Antibody designs against an HMA domain-containing protein from Ornithinibacillus halophilus

Target sequence: MAHCILTRKMTLFIKQGGKKMKETTIFVKEAVEELSIQKIEKTLMDQDGIERVLIDTDDGEIKIHYNEKHINHEQLIVVLEERGFHLN

Starting antibody, numbered sequentially along each chain: VH: EVQLQQSGPELVKPGASVKMSCKASGYTFTSYFMHWVKQKPGQGLEWIGYIDPLDGNIKYNEKFKGKATLTSDKSSSTAYMELSSLASEDSAVYYCARLSLSNLFDYWGQGTLVTVSA VL: NIMMTQSPSSLAVSAGEKVTMSCKSSQSLLYSRIQKNFLAWYQQKPGQSPKLLIYWASNRESGVPDRFTGSGSGTDFTLTISSVQAEDLAVYYCHQSYTLSTFGGGTKLEIK

Folding the sequences together gives this model.
Amino acid sequence: MAHCILTRKMTLFIKQGGKKMKETTIFVKEAVEELSIQKIEKTLMDQDGIERVLIDTDDGEIKIHYNEKHINHEQLIVVLEERGFHLN
Amino acid sequence: EVQLQQSGPELVKPGASVKMSCKASGYTFTSYFMHWVKQKPGQGLEWIGYIDPLDGNIKYNEKFKGKATLTSDKSSSTAYMELSSLASEDSAVYYCARLSLSNLFDYWGQGTLVTVSA
Amino acid sequence: NIMMTQSPSSLAVSAGEKVTMSCKSSQSLLYSRIQKNFLAWYQQKPGQSPKLLIYWASNRESGVPDRFTGSGSGTDFTLTISSVQAEDLAVYYCHQSYTLSTFGGGTKLEIK
């Protein structure tokens, strides 16, 4: 089923009164293919400090909400590239 | 706390094979690559290769292709390295090391001593 | 393959002295996407496994004393120990992770 191949994850909505959260956007070439999307989601969601990952499977845009006390943008780039993903 | 516990020392004869283990604890095993590093007595560090425990993806230093075989077992959080056709130049301490989120080795096992003697 | 060259191969100093050691790579280790050098320094004390001191050329790993400073960029890197302690007796290795992994030959530090 085509809709079952396209995955968007809404992990947690941040409560009002807020936590220290940052957002970054990373384009990943492979984030349009089901097995790669699953690997990307597991790679990111297993990291401490990741609150939410949204994947647009049309263009490979990944929006990540994260706690910078536990992980930073540069580490997110490194983690994805070490797993063989190509970032735009 | 993160720990990498390696199997005990091996005394083996030339031509034999040995398989050593590196048991991980204190973190999600599949979230980090496992690397292997050789150190001959009194000498420096030499990179052997890695395995991604998530999907079994492997990369070898060209020098160690055909010598080393890397595997892992998700259910026991254990990485393995097998060395084949052992010779005197294979006598060394072999380390497992975890690749950090910053792509450097933040945790190392205590090492496995392999001694190849006639 | 990226070649890593460390110097000196050994040195001996008195406790409290400043020590500087060099690591040079055959290619730039600066990853432009994140502006970080994929260079680490490890300390290996006698009979022990290596321990990460510095990552991304200049970031001190947690628990590492502030007397250890990494600096440099591109192809030229330096580890400095501002006031050497007796427990700093070790071999120090640099390591590139830009393309696969390569270690330098090590710098052995002895305390007089």

All structures and binding outcomes here are computed rather than measured.

What follows from heavy-chain Y32R, S102Y and L104G? Tyr32 grazes target Gln47 and Arg83, Ser102 hydrogen-bonds to target Gln75, and Leu104 has no stable contact.

Prediction: The swaps are favored by the calculation, and this design becomes the template, the running best on which new swaps are made. Tyr102 only brushes Gln75, but Arg32 hydrogen-bonds to Gln47, and heavy-chain Thr30 and Ser31 gain bonds to target Asp46 and Gln47. This polar network may outweigh the contacts lost elsewhere.

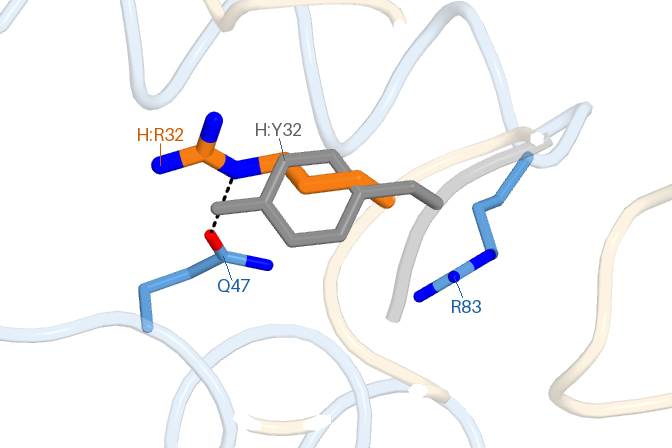
Heavy-chain Y32R near target Gln47 and Arg83, with the old side chain gray, the new one orange and target residues blue. These views use one predicted model apiece and draw its polar contacts as dashes; the text counts only contacts that most of the models share.

How do heavy-chain S31K, R32H and N103H fare? Ser31 and Arg32 bond to target Gln47, while Asn103 skims target Val78 and Glu82.

Prediction: Binding is far less likely, by the model, and the template stays. No reliable pose emerges; disruption around Gln47 is one possible cause.

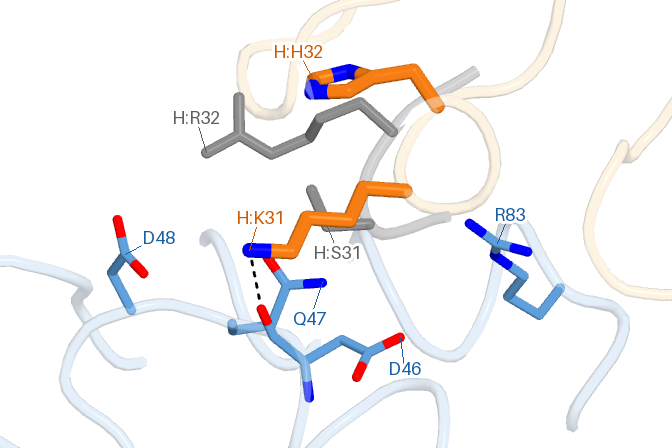
Heavy-chain S31K and R32H near target Asp46, Gln47 and Arg83.

What about heavy-chain F33I and L54F with light-chain Y31W? Phe33 lies against target Glu82 and Arg83, Leu54 against target Lys39, Lys42 and Arg83, and Tyr31 hydrogen-bonds to target Glu81.

Prediction: The combination is strongly disfavored by the calculation and is dropped. Ile33 loses Glu82, Phe54 loses Arg83, and Trp31 touches Glu81 without bonding. Poorer fit at several sites may contribute.

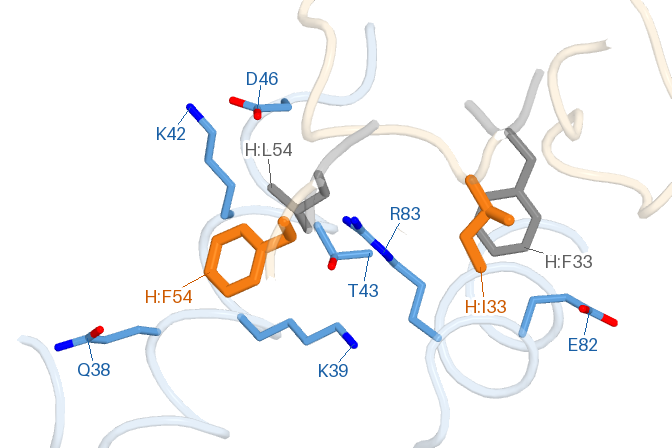
Heavy-chain L54F and F33I near target Lys39, Lys42, Glu82 and Arg83.

And if heavy-chain L54F accompanies T30V? Leu54 sits among the same basic residues, while Thr30 hydrogen-bonds to target Asp46 and, through its backbone, Arg83.

Prediction: This pair is expected to reduce affinity sharply and is not kept. Phe54 retains leucine's partners, but valine has no hydroxyl for Asp46, and heavy-chain Arg32 loses its Gln47 bond. The missing bonds or the bulkier ring could be responsible.

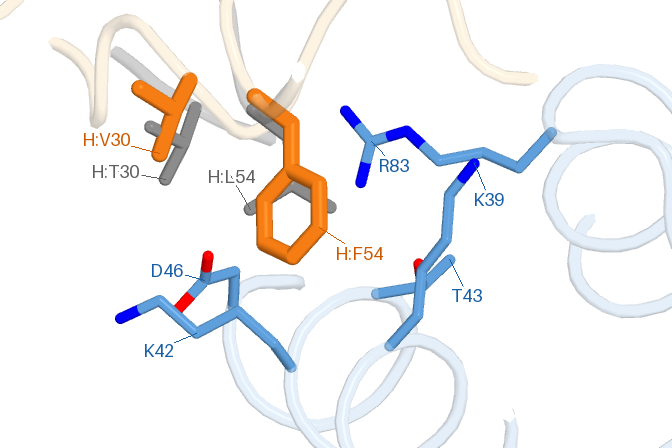
Heavy-chain L54F and T30V near target Lys42, Asp46 and Arg83.

What does heavy-chain L101G do alone? Leu101 nestles against target Gln47, Ile71, Gln75 and Val79.

Prediction: The swap is predicted to be advantageous and enters the template. Gly101 only grazes target Gln75, Val78 and Val79. Leucine may have crowded this spot, or glycine may let the loop settle more comfortably.

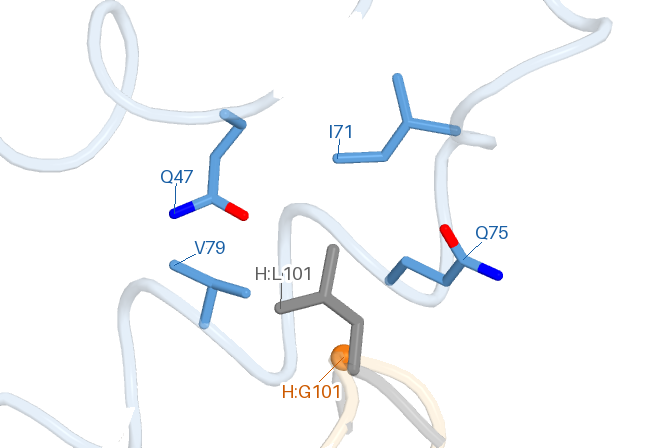
Heavy-chain L101G near target Gln47, Ile71, Gln75 and Val79.

How does light-chain Y31W fare by itself? Tyr31 rests against target Glu81 and hydrogen-bonds to it.

Prediction: It is predicted to be highly damaging, so tyrosine stays. Trp31 keeps both interactions, and heavy-chain Asn103 gains a bond to target Glu82. The contacts do not explain the result.

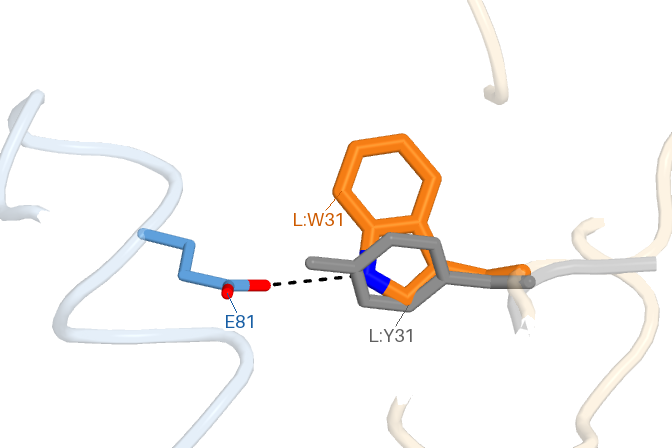
Light-chain Y31W beside target Glu81.

What comes of heavy-chain F33D and S100H with light-chain W56K? Phe33 covers target Glu82 and Arg83, Ser100 brushes Glu82, and Trp56 leans on target Glu74.

Prediction: The calculation heavily disfavors this design, which is set aside. Its placement is uncertain. Removing aromatic surfaces and putting aspartate near Glu82 are both plausible costs.

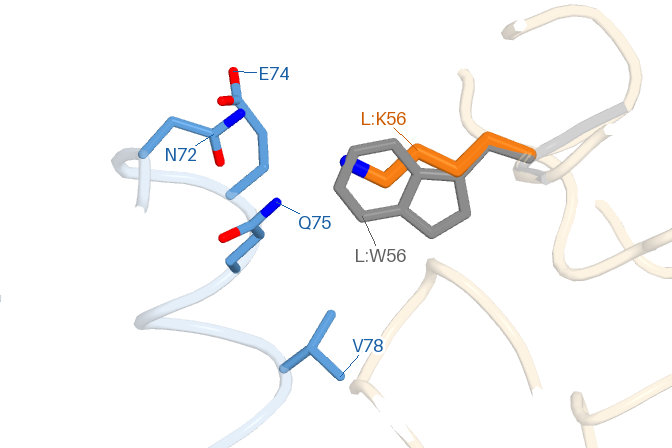
Light-chain W56K, overlaid on the template's pose, near target Glu74, Gln75 and Val78.

What happens with heavy-chain T28R, S100Y and N103I? Thr28 touches target Asp46, Ser100 skims target Glu82, and Asn103 skims Val78 and Glu82.

Prediction: Affinity is expected to fall steeply, and the template stands. Arg28 still meets Asp46 but approaches target Lys42, suggesting repulsion between positive charges. Tyr100 and Ile103 now lie by target Gln75, so a rearranged loop may also matter.

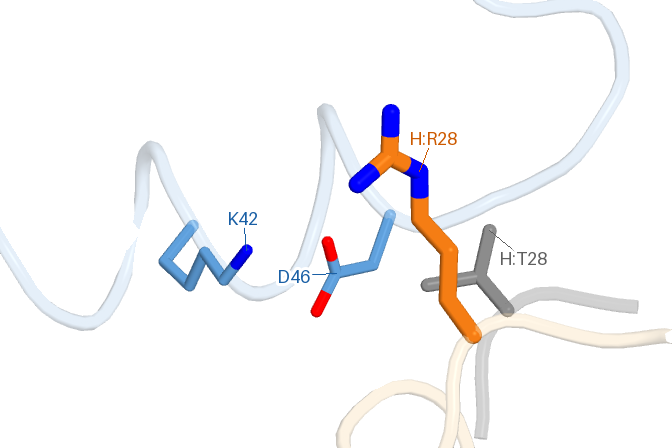
Heavy-chain T28R near target Lys42 and Asp46.

How does the model judge heavy-chain R32H with L54E? Arg32 bonds to target Gln47, and Leu54 contacts target Lys42 and Arg83.

Prediction: This design is much less likely to bind, by the model, and is discarded. No dependable pose is found. Glutamate might seem suited to basic neighbors, but their long aliphatic stems may prefer leucine; losing Arg32 could equally be responsible.

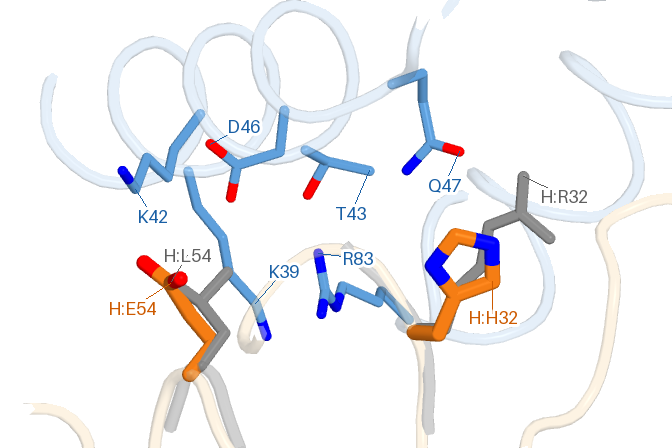
Heavy-chain L54E and R32H, overlaid on the template's pose, near target Lys42, Gln47 and Arg83.

What of heavy-chain T28K, L54Y and D55P? Thr28 meets target Asp46, Leu54 meets target Lys42 and Arg83, and Asp55 forms a salt bridge with target Lys39.

Prediction: The swaps are predicted to be very damaging and are left behind. Lys28 keeps Asp46, but Tyr54 loses Arg83 and Pro55 makes no lasting contact. Losing the Lys39 charge pair probably contributes.

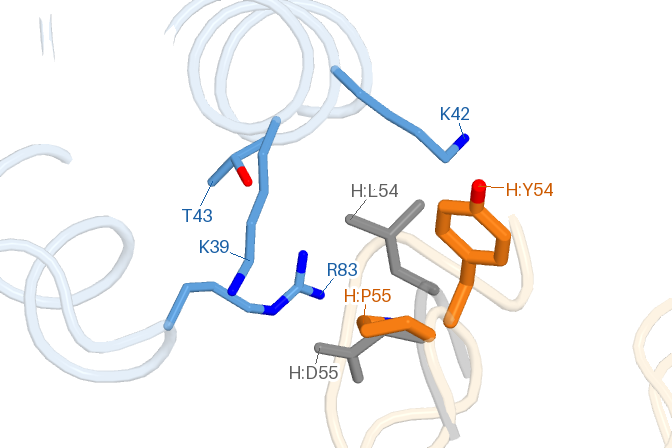
Heavy-chain L54Y and D55P near target Lys39, Lys42 and Arg83.

Where do heavy-chain S31I and Y102F with light-chain Y31F lead? Ser31 touches target Asp46 and bonds to Gln47 through its backbone, Tyr102 now rests on target Gln75, and Tyr31 bonds to target Glu81.

Prediction: A large drop in affinity is expected, leaving the template unchanged. Each swap removes a hydroxyl. Packing persists, but the Gln47 and Glu81 bonds from these positions vanish, suggesting that nonpolar contact is a poor substitute.

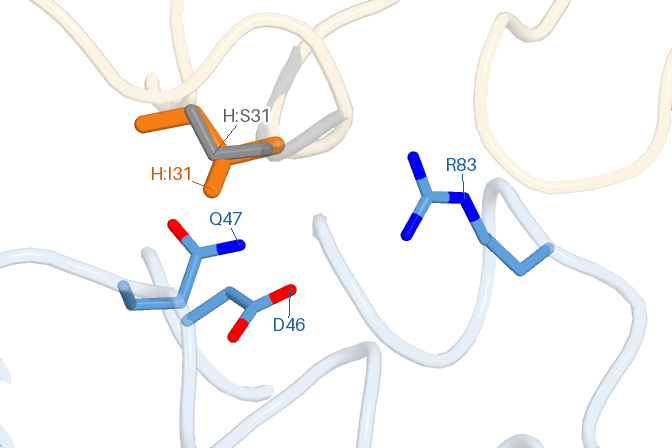
Heavy-chain S31I near target Asp46, Gln47 and Arg83.

What results from heavy-chain D52H with light-chain R33L? Asp52 pairs with target Arg83. Arg33 pairs with target Glu81, lies against Ile77 and Leu87, and bonds to the Leu87 backbone.

Prediction: The pair is strongly disfavored by the calculation and goes no further. The model cannot place it reliably, perhaps because each swap removes a salt-bridge partner.

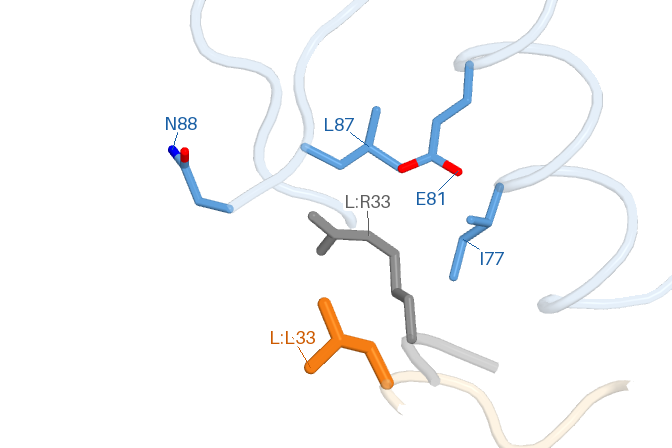
Light-chain R33L, overlaid on the template's pose, near target Ile77, Glu81 and Leu87.

How do light-chain R33M and I34M compare? Arg33 engages target Ile77, Glu81 and Leu87, while Ile34 contacts target Glu74 and Ile77.

Prediction: The model finds binding far less likely, so neither swap is retained. The pose is again uncertain. Methionine is long like arginine but lacks its charge and hydrogen-bond donors, a likely cost, though I34M may contribute.

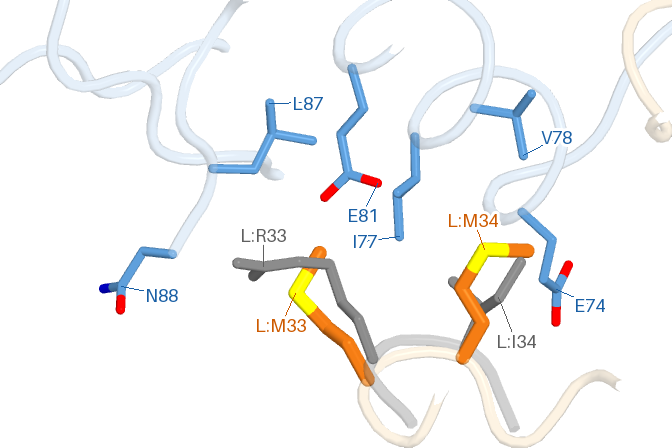
Light-chain R33M and I34M near target Glu74, Ile77, Glu81 and Leu87.

What does light-chain I34L do alone? Ile34 sits against target Glu74 and Ile77.

Prediction: The swap is predicted to be tolerated, with little change, and the template keeps isoleucine. Leu34 preserves both contacts, although light-chain Arg33 slips off Ile77. Similar size and hydrophobicity probably make these isomers interchangeable here.

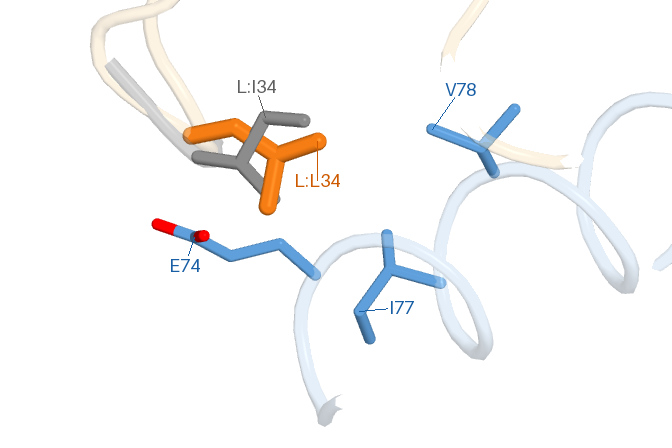
Light-chain I34L near target Glu74, Ile77 and Val78.

What follows from heavy-chain G101S with light-chain F38L? Gly101 lightly touches target Gln75, Val78 and Val79, and Phe38 grazes Val78.

Prediction: The pair is expected to enhance affinity and becomes the template. Ser101 touches and hydrogen-bonds to Gln75, while Leu38 has no stable contact. Heavy-chain Arg32 trades its Gln47 bond for a salt bridge with target Glu82. Serine may add bonding without leucine's bulk, but neither swap is tested alone.

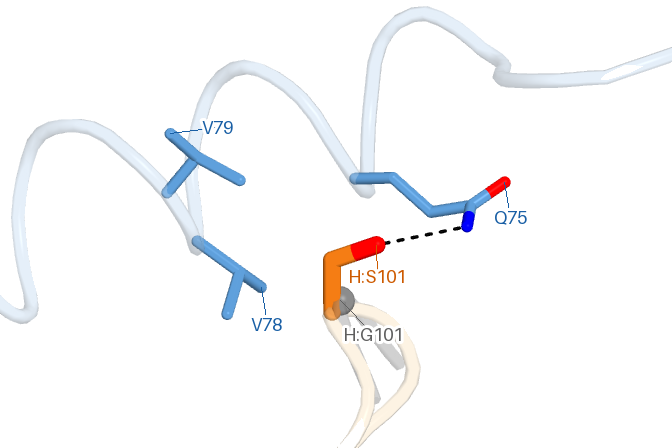
Heavy-chain G101S near target Gln75, Val78 and Val79.

This last design is the best overall, with a confidently modelled interface, and is predicted to bind far better than the start. It carries heavy-chain Y32R, L101S, S102Y and L104G, plus light-chain F38L.

Final sequence: VH: EVQLQQSGPELVKPGASVKMSCKASGYTFTSRFMHWVKQKPGQGLEWIGYIDPLDGNIKYNEKFKGKATLTSDKSSSTAYMELSSLASEDSAVYYCARLSSYNGFDYWGQGTLVTVSA VL: NIMMTQSPSSLAVSAGEKVTMSCKSSQSLLYSRIQKNLLAWYQQKPGQSPKLLIYWASNRESGVPDRFTGSGSGTDFTLTISSVQAEDLAVYYCHQSYTLSTFGGGTKLEIK

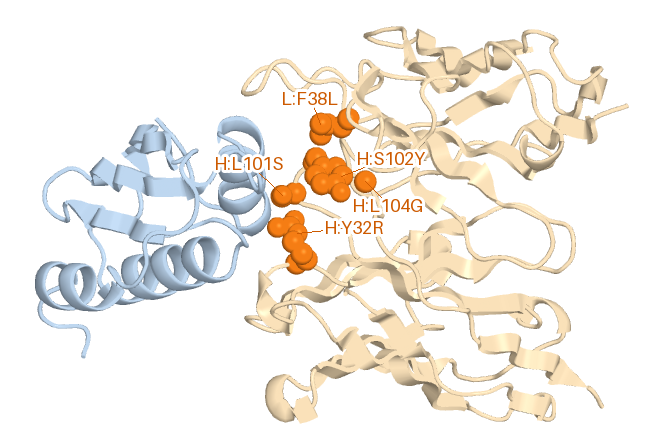
The final complex, with the target pale blue, the antibody pale orange and changed side chains as orange spheres.

What does this target want from a binder? The predictions favor complementary charges: heavy-chain Asp52 and Asp55 opposite target Arg83 and Lys39, heavy-chain Arg32 opposite Glu82, and light-chain Arg33 opposite Glu81. They also favor small polar residues at heavy-chain 30 and 31 beside target Asp46 and Gln47, a small residue at heavy-chain 101 beside Gln75, and tyrosine at light-chain 31 for Glu81. Packing comes from heavy-chain Phe33, Leu54 and Tyr102, light-chain Trp56, and isoleucine or leucine at light-chain 34.

The predictions argue against tryptophan at light-chain 31 and leucine at heavy-chain 101, each compared through a single swap. On weaker evidence from combined swaps, they discourage aromatic rings at heavy-chain 54, positive charge at heavy-chain 28 near target Lys42, and removing the groups that form the salt bridges and hydrogen bonds above.